Biochemist: The target is a PhoU domain-containing protein from Clostridia: MAHRRVIETYYKDVNNLADLLNKLVNSYRLLIGGANELNGIALASKRDIKDALKRANELGDIIDGVIDALEISTDNCNCYCKLKSEIINSKMHMAYIETEINEDLKLQN

The starting minibinder is: EIDYELKLIKLKKEIEEVEEEIEEAEDDEEKEKLKKKLPKLKMEYANIKSYYLLEQVIDQVEKIIKNGNFDGFKKLNFLKL

Predicted structure:
Amino acid sequence: MAHRRVIETYYKDVNNLADLLNKLVNSYRLLIGGANELNGIALASKRDIKDALKRANELGDIIDGVIDALEISTDNCNCYCKLKSEIINSKMHMAYIETEINEDLKLQN
Amino acid sequence: EIDYELKLIKLKKEIEEVEEEIEEAEDDEEKEKLKKKLPKLKMEYANIKSYYLLEQVIDQVEKIIKNGNFDGFKKLNFLKL
């Protein structure tokens, strides 16, 4: 009897965390999108772009951790494989942007 | 101590104002100036919102740990982030 209420509270709390994860992912996408838009602007601040990429990388690591915990807590469901792929692709894209910035800085000798 | 909600509301209004100005601008030079400003505002909004959400995530993970033994959540080190 008390065990059923503990289980129900647990699933409610896990669902709340999943909702927060979706909101975190939206912020992640906005950071990457903004950095990408600034990178397309010739006179945009390279510092602003690098700061956004640093924060996006930090948030991506947090999101990865939350996904791993959620999958373990839900009997290792494969519920986030599309999101996992997006984060991997986004990290590759951010590395490409950072490479471009570093090349531009070398040319500004 | 930090009022994230007020900052987010103010930034969202500013973003909406800039979006309206871009739509109403007829001069290409003014439109490009506004388009450069918009990504900076959106990134600031996303950054502040991520701190607000992270506080909620930490609280939620702590609730889950208290209600059960879930080693996956105990390995998350939100205090370093």

Structural biologist: None of these binders has been made or assayed; all structures and binding effects are predictions.

Biochemist: Does mutating the binder's Lys36 to Asp, Gln60 to Phe and Gly72 to Tyr weaken or strengthen binding?

Structural biologist: It weakens predicted binding. Gln60 hydrogen-bonds to the side chain and backbone of target Asp13, which a phenyl ring cannot do, and Lys36 rests against target Ile41. The variant has no reliable placement on the target, so its contacts are unknown. The starting design remains the current lead.

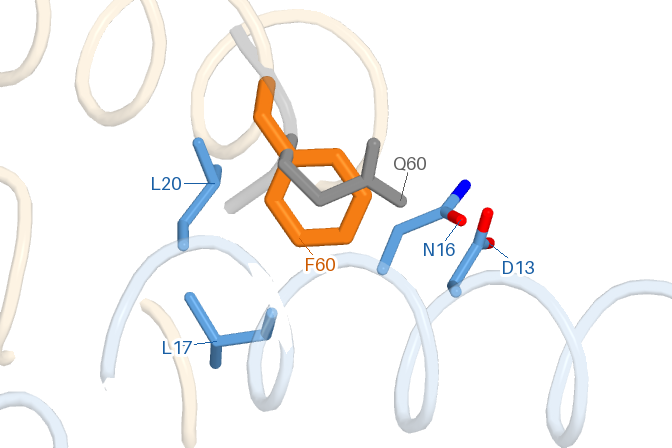
Binder Gln60 to Phe, with the old side chain gray, the new one orange, and target Asp13, Asn16, Leu17 and Leu20 blue. These views use one predicted model apiece and draw its polar contacts as dashes; a bond that most other predictions lack is treated as absent in the text.

Biochemist: With Lys36 to Phe, Pro39 to Lys and Phe73 to Met, does the binder lose or gain affinity?

Structural biologist: It loses predicted affinity. In the lead, Pro39 meets target Glu37 and Leu38, while Phe73, in the third helix, touches target Leu17, Ala69 and Ser73. Flexible chains may fit these spots less well than rings, but the new arrangement is uncertain.

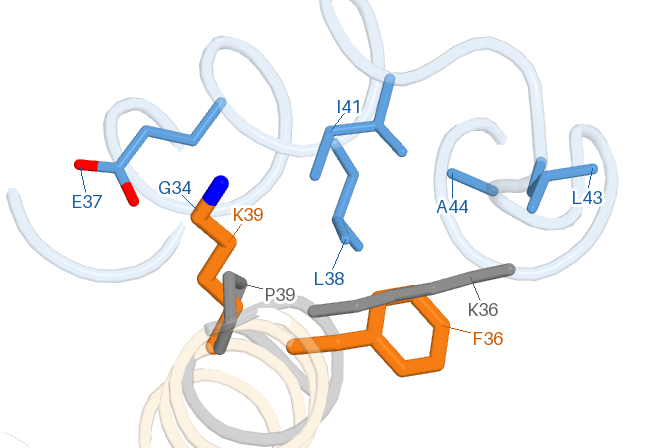
Binder Pro39 to Lys and Lys36 to Phe, with target Glu37, Leu38, Ile41 and Leu43.

Biochemist: Suppose the binder takes Met43 to Pro alone. What happens to binding?

Structural biologist: It is expected to weaken. Met43 sits in the second helix, against target Gly34, Ala35, Leu38 and Ala52. No dependable complex emerges, but proline has less reach and lacks a backbone amide hydrogen, so it probably disturbs both packing and helix.

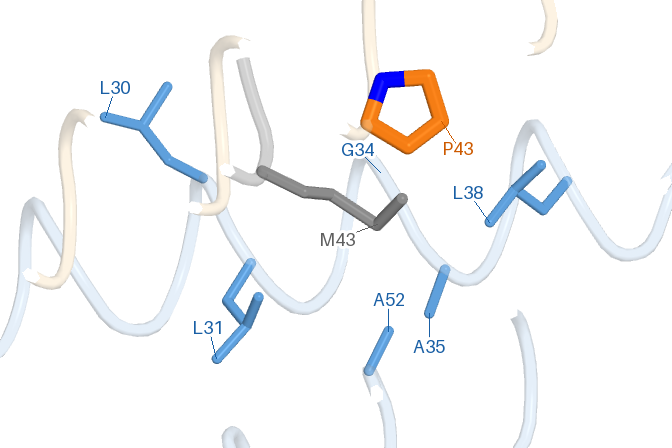
Binder Met43 to Pro, with target Gly34, Ala35, Leu38 and Ala52.

Biochemist: Do Ala46 to Leu, Leu53 to Ile and Leu54 to Ser make it a weaker binder?

Structural biologist: Yes, weaker by prediction. Ala46 fits against target Ser27, Leu30 and Leu31, Leu53 against target Lys23 and Leu24, and Leu54 against target Ile62. Serine may give up nonpolar packing, though with simultaneous mutations and no trustworthy structure, the cause stays open.

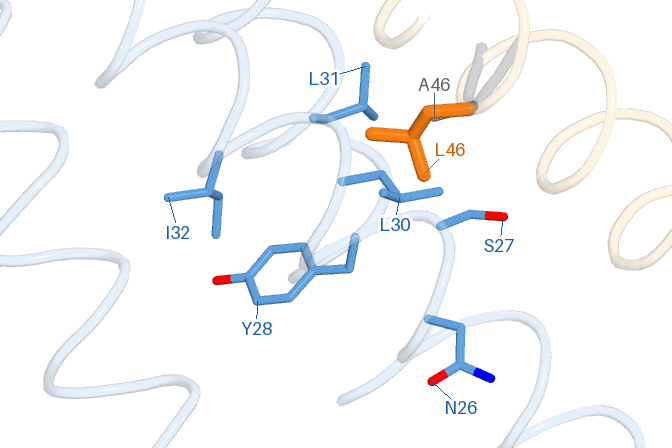
Binder Ala46 to Leu, overlaid on the earlier design's pose, with target Ser27, Leu30 and Leu31.

Biochemist: Does Ser50 to Tyr weaken or strengthen the binder's hold?

Structural biologist: It weakens it, as modelled. Ser50 hydrogen-bonds to target Arg55 and lies against target Leu59. The tyrosine cannot be placed with confidence, but I suspect its ring is too large for that space.

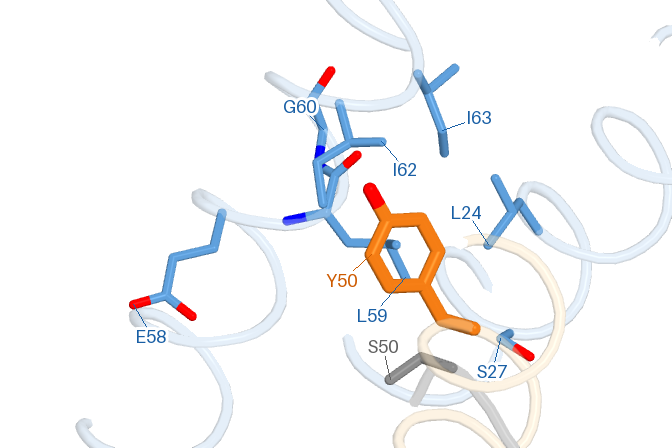
Binder Ser50 to Tyr, overlaid on the earlier design's pose, with target Leu24, Ser27, Leu59 and Ile62.

Biochemist: Is affinity lost or gained with binder mutations Val61 to Leu, Lys63 to His and Leu76 to Trp?

Structural biologist: Predicted affinity is lost. Val61 touches target Leu17, Lys63 grazes target Asp13, and the loop residue Leu76 lies over target Gly65 and Ala69. Bigger side chains at 61 and 76 could crowd these sites, although the variant's position is unresolved.

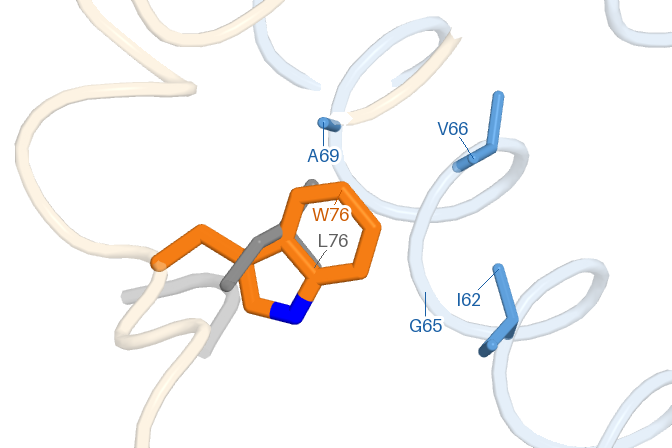
Binder Leu76 to Trp, with target Ile62, Gly65, Val66 and Ala69.

Biochemist: Suppose the next step puts Lys40 to Arg, Leu53 to Ile and Lys63 to Met into the binder. What follows?

Structural biologist: Binding is predicted to weaken. Lys40 leans on target Leu38 and forms a salt bridge with target Asp48. Arginine keeps that charge, and isoleucine keeps position 53 nonpolar, so shape may matter. Without a credible bound structure, the contacts cannot explain the loss.

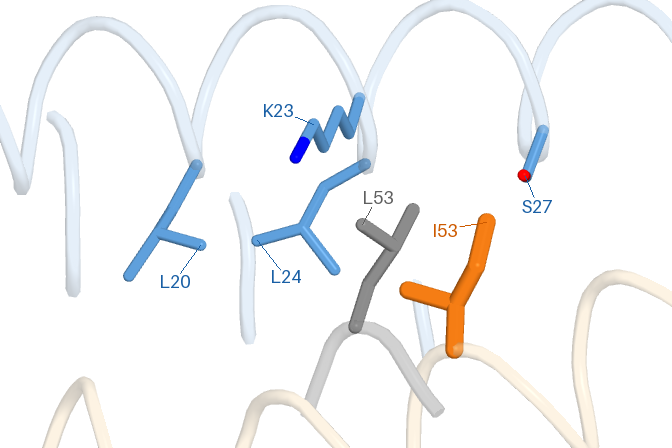
Binder Leu53 to Ile, with target Leu20, Lys23, Leu24 and Ser27.

Biochemist: Is the binder weaker with Asn47 to Gln, Gln60 to Asp and Asn67 to Gly?

Structural biologist: Yes, it is computed to be weaker. Asn47 hydrogen-bonds to target Arg55, and Gln60 and Asn67 do so to target Asp13. Glycine has no side chain to offer, and Asp60 might repel that aspartate. This is inference, since the new geometry is unclear.

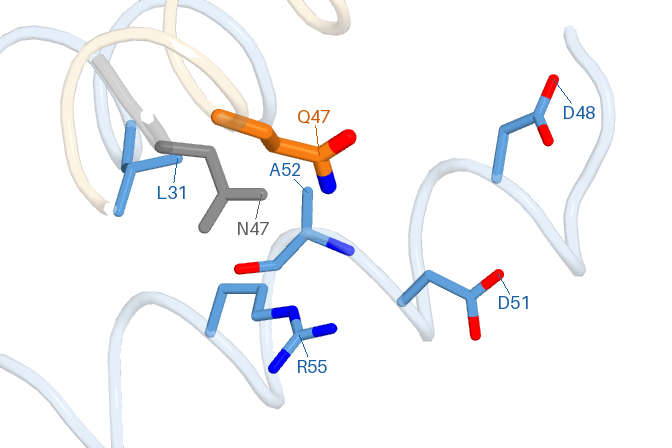
Binder Asn47 to Gln, with target Leu31, Ala52 and Arg55.

Biochemist: Does the binder mutation Leu53 to Lys weaken or strengthen binding?

Structural biologist: It weakens modelled binding. Leu53 nestles against target Lys23 and Leu24, so lysine would bring a positive charge beside a like charge and a nonpolar surface. That is a plausible penalty, though no convincing complex confirms it.

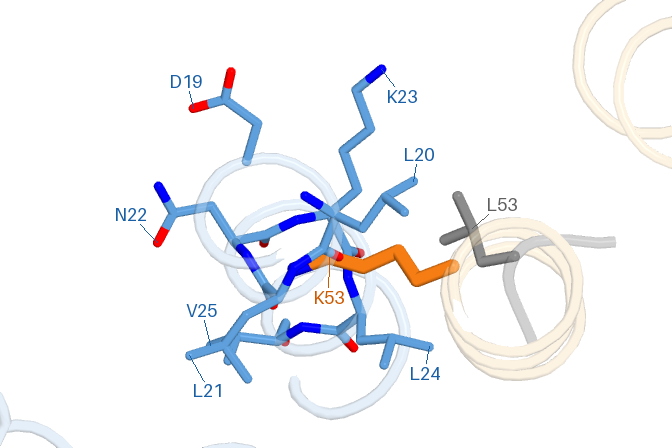
Binder Leu53 to Lys, overlaid on the earlier design's pose, with target Leu20, Lys23 and Leu24.

Biochemist: Does the binder lose or gain affinity with Ser50 to Asp?

Structural biologist: It loses affinity in the prediction. Ser50's partner, target Arg55, might seem to invite a salt bridge, but the variant has no well-defined binding mode. Aspartate, like tyrosine, may be too large here, and burying its charge beside target Leu59 could cost more.

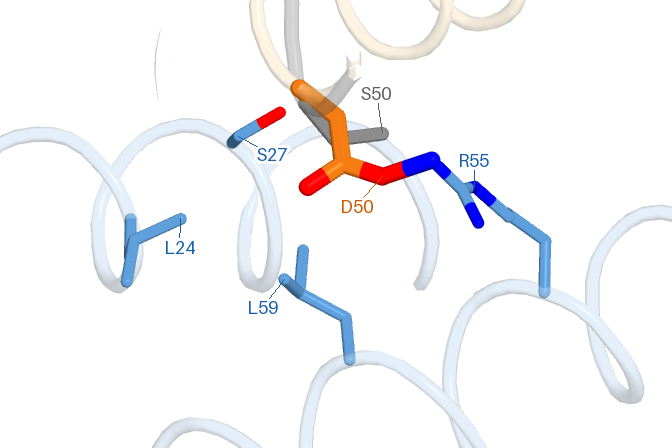
Binder Ser50 to Asp, with target Leu24, Ser27, Arg55 and Leu59.

Biochemist: What happens if the binder receives Pro39 to Ser, Gln60 to Tyr and Lys63 to Asn?

Structural biologist: Expected binding weakens, so the starting design is still the current lead. The mutations remove the proline ring beside target Leu38 and the glutamine amide bonded to target Asp13. Either could matter, but the replacements' contacts are too uncertain to read.

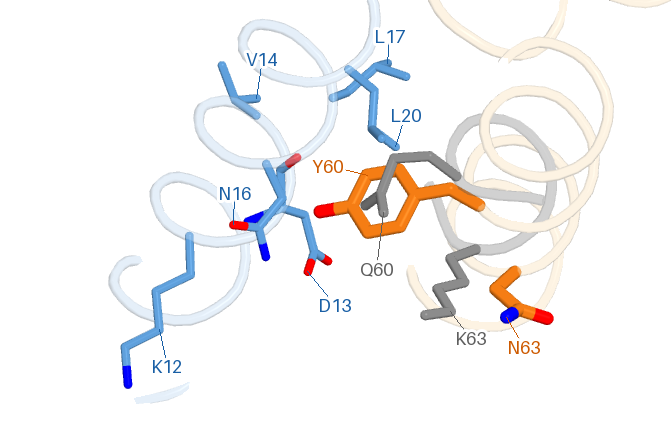
Binder Gln60 to Tyr and Lys63 to Asn, with target Asp13, Asn16, Leu17 and Leu20.

Biochemist: Does Met43 to Tyr make this a weaker binder?

Structural biologist: No, a far stronger one by prediction, and it becomes the current lead. Tyr43 keeps methionine's contacts with target Gly34, Ala35, Leu38 and Ala52 and adds target Leu31, suggesting that it fills this nonpolar patch better. Elsewhere, binder Ser50 gains hydrogen bonds to target Ser27, and binder Pro39 reaches target Ile41. The improvement comes even though binder Lys40 loses target Leu38 and Asp48, and binder Ala46 loses target Ser27.

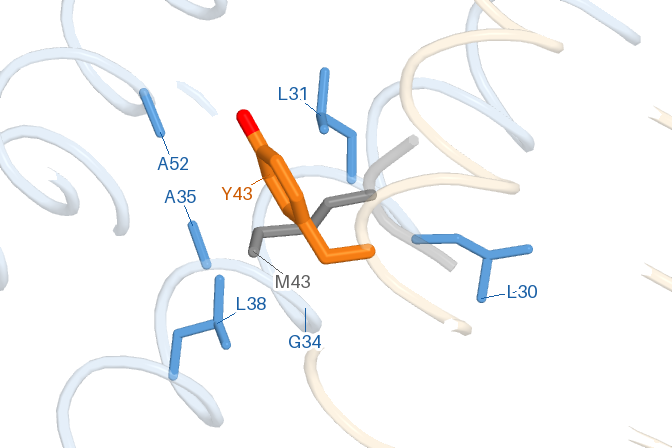
Binder Met43 to Tyr, with target Leu31, Gly34, Ala35, Leu38 and Ala52.

Biochemist: On that lead, do Lys35 to Arg, Asn47 to Thr and Asn69 to Gln weaken or strengthen binding?

Structural biologist: They weaken predicted binding greatly and are dropped. Binder Lys35 and Asn69 have no consistent target contact, and Asn47 only brushes target Leu31 and Arg55, so the contacts don't explain it. Threonine's branching might unsettle the helix, but the variant cannot be positioned reliably.

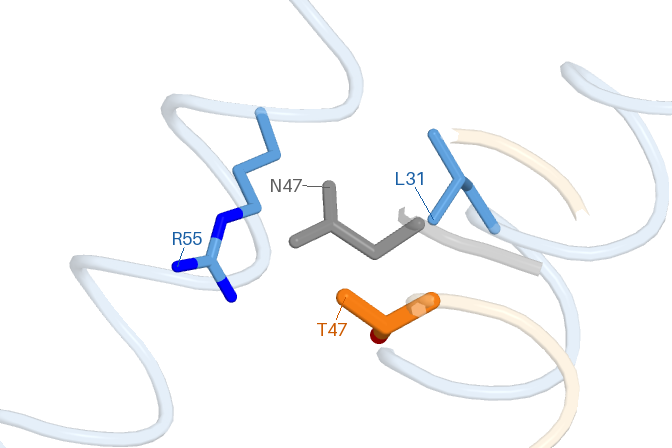
Binder Asn47 to Thr, with target Leu31 and Arg55.

Biochemist: Does the current lead lose or gain affinity with Lys36 to Ile, Tyr43 to Ile and Gln60 to Leu?

Structural biologist: It gains predicted affinity, and all three mutations carry forward. Ile36 settles against target Ile41 and Leu43, which lysine only skims. Ile43 keeps target Gly34, Leu38 and Ala52 but gives up Leu31 and Ala35. Leu60 trades a hydrogen bond to target Asp13's backbone for packing along target Asp13, Asn16 and Leu17. Binder Ser50 also swaps its bonds to target Ser27 for contact with target Leu59. Better nonpolar fit may outweigh the losses, but no single mutation can be credited.

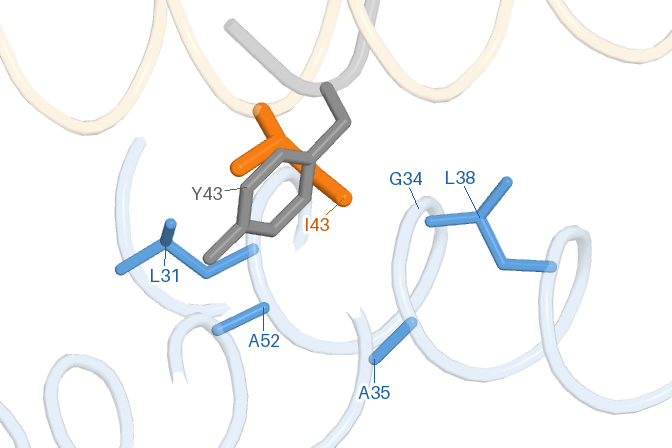
Binder Tyr43 to Ile, with target Leu31, Gly34, Ala35, Leu38 and Ala52.

Biochemist: Suppose Leu60 to Ile is introduced into this binder. What happens to binding?

Structural biologist: Little change is predicted, so Leu60 stays. Isoleucine retains target Asp13 and Asn16 and touches target Leu20 instead of Leu17. Packing is lost between binder Ile43 and target Leu38, and between binder Lys63 and target Asp13. The position seems to accept either aliphatic shape.

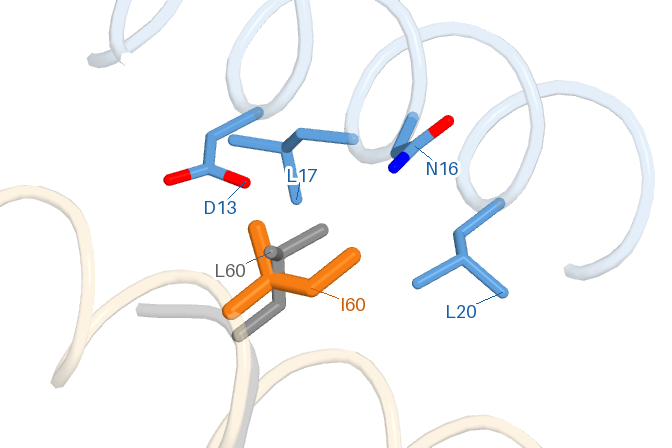
Binder Leu60 to Ile, with target Asp13, Asn16, Leu17 and Leu20.

Biochemist: Do Ile43 to Met, Leu54 to Asp and Leu60 to His make the binder weaker?

Structural biologist: Yes, far weaker as modelled, and the lead is unchanged. Asp54 forms a salt bridge with target Arg55 but abandons leucine's packing against target Leu24 and Ile62. Met43 adds target Leu31, His60 leaves target Asp13, and binder Lys63 loses its salt bridge to that aspartate. The new charge pair may not repay the lost packing, though this step doesn't isolate it.

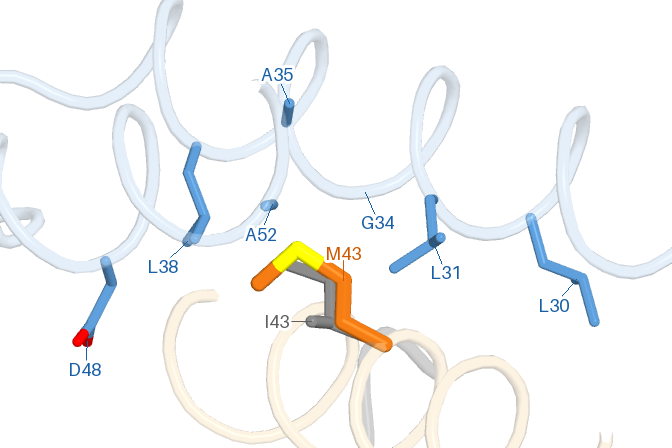
Binder Ile43 to Met, with target Leu31, Gly34, Leu38 and Ala52.

Biochemist: Do binder mutations Ala46 to Asp, Val57 to Ile and Ile64 to Met weaken or strengthen binding?

Structural biologist: They strengthen computed binding and are kept. Ile57 retains target Leu17 and Leu20 and extends to Leu24. Met64 leaves target Tyr10, keeps Asp13 and picks up Val14 and Leu17. Asp46 still lies against target Leu30 and Leu31, and its hydrogen bond to target Ser27 involves backbone, so its charge isn't shown to help. Binder Ser50 bonds to target Ser27 again, and binder Tyr51 meets target Leu59. Fuller packing is a plausible cause, but the mutations share the credit.

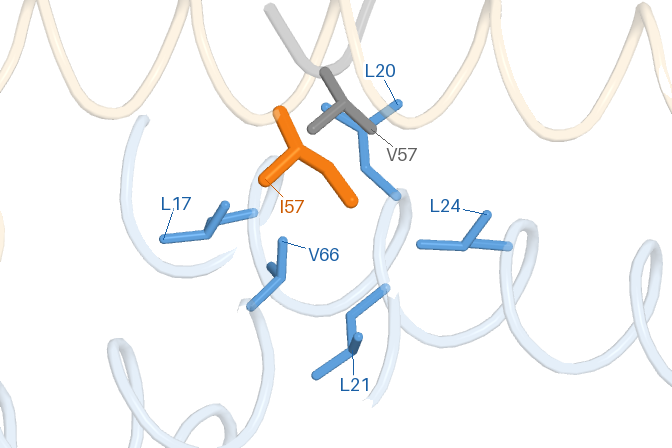
Binder Val57 to Ile, with target Leu17, Leu20 and Leu24.

Biochemist: Which design is best overall?

Structural biologist: That one, with a confidently modelled interface and far better predicted binding than the start: EIDYELKLIKLKKEIEEVEEEIEEAEDDEEKEKLKIKLPKLKIEYDNIKSYYLLEQIIDLVEKMIKNGNFDGFKKLNFLKL

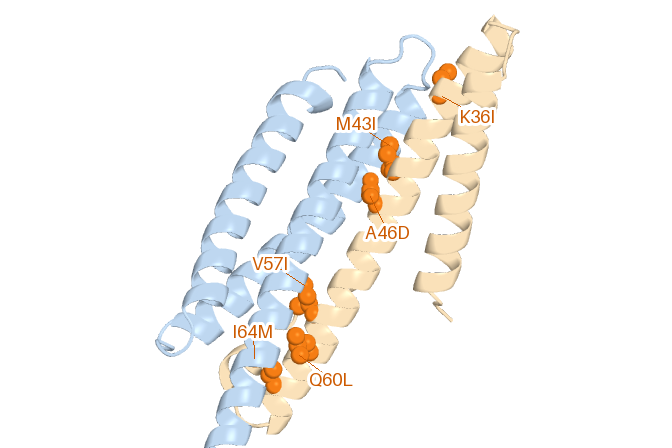
The whole final complex, with the target pale blue, the binder pale orange, and side chains that differ from the start as orange spheres.

Biochemist: So what does this target want from a binder?

Structural biologist: The predictions favor a long helix with a largely nonpolar face. At one end, binder Ile36 covers target Ile41 and Leu43, and position 43 fills the patch around target Gly34, Leu38 and Ala52. Tyrosine there gives the only gain traced to a single mutation, and isoleucine serves in combination. Further along, aliphatic side chains at binder positions 53, 54, 57, 60 and 61, with methionine at 64, cover target Leu17, Leu20, Leu24 and Ile62. Binder Phe70, Phe73 and Leu76 extend that surface toward target Ala69 and Ser73.

The favored design also keeps a small serine at 50, hydrogen-bonded to target Ser27, and salt bridges from binder Lys40 to target Asp48 and binder Lys63 to target Asp13. In the starting binder, the predictions disfavor proline at 43, tyrosine or aspartate at 50, and lysine at 53. Polar residues at 54 and aromatic ones at 60 also look worth avoiding, though that evidence comes only from combined mutations.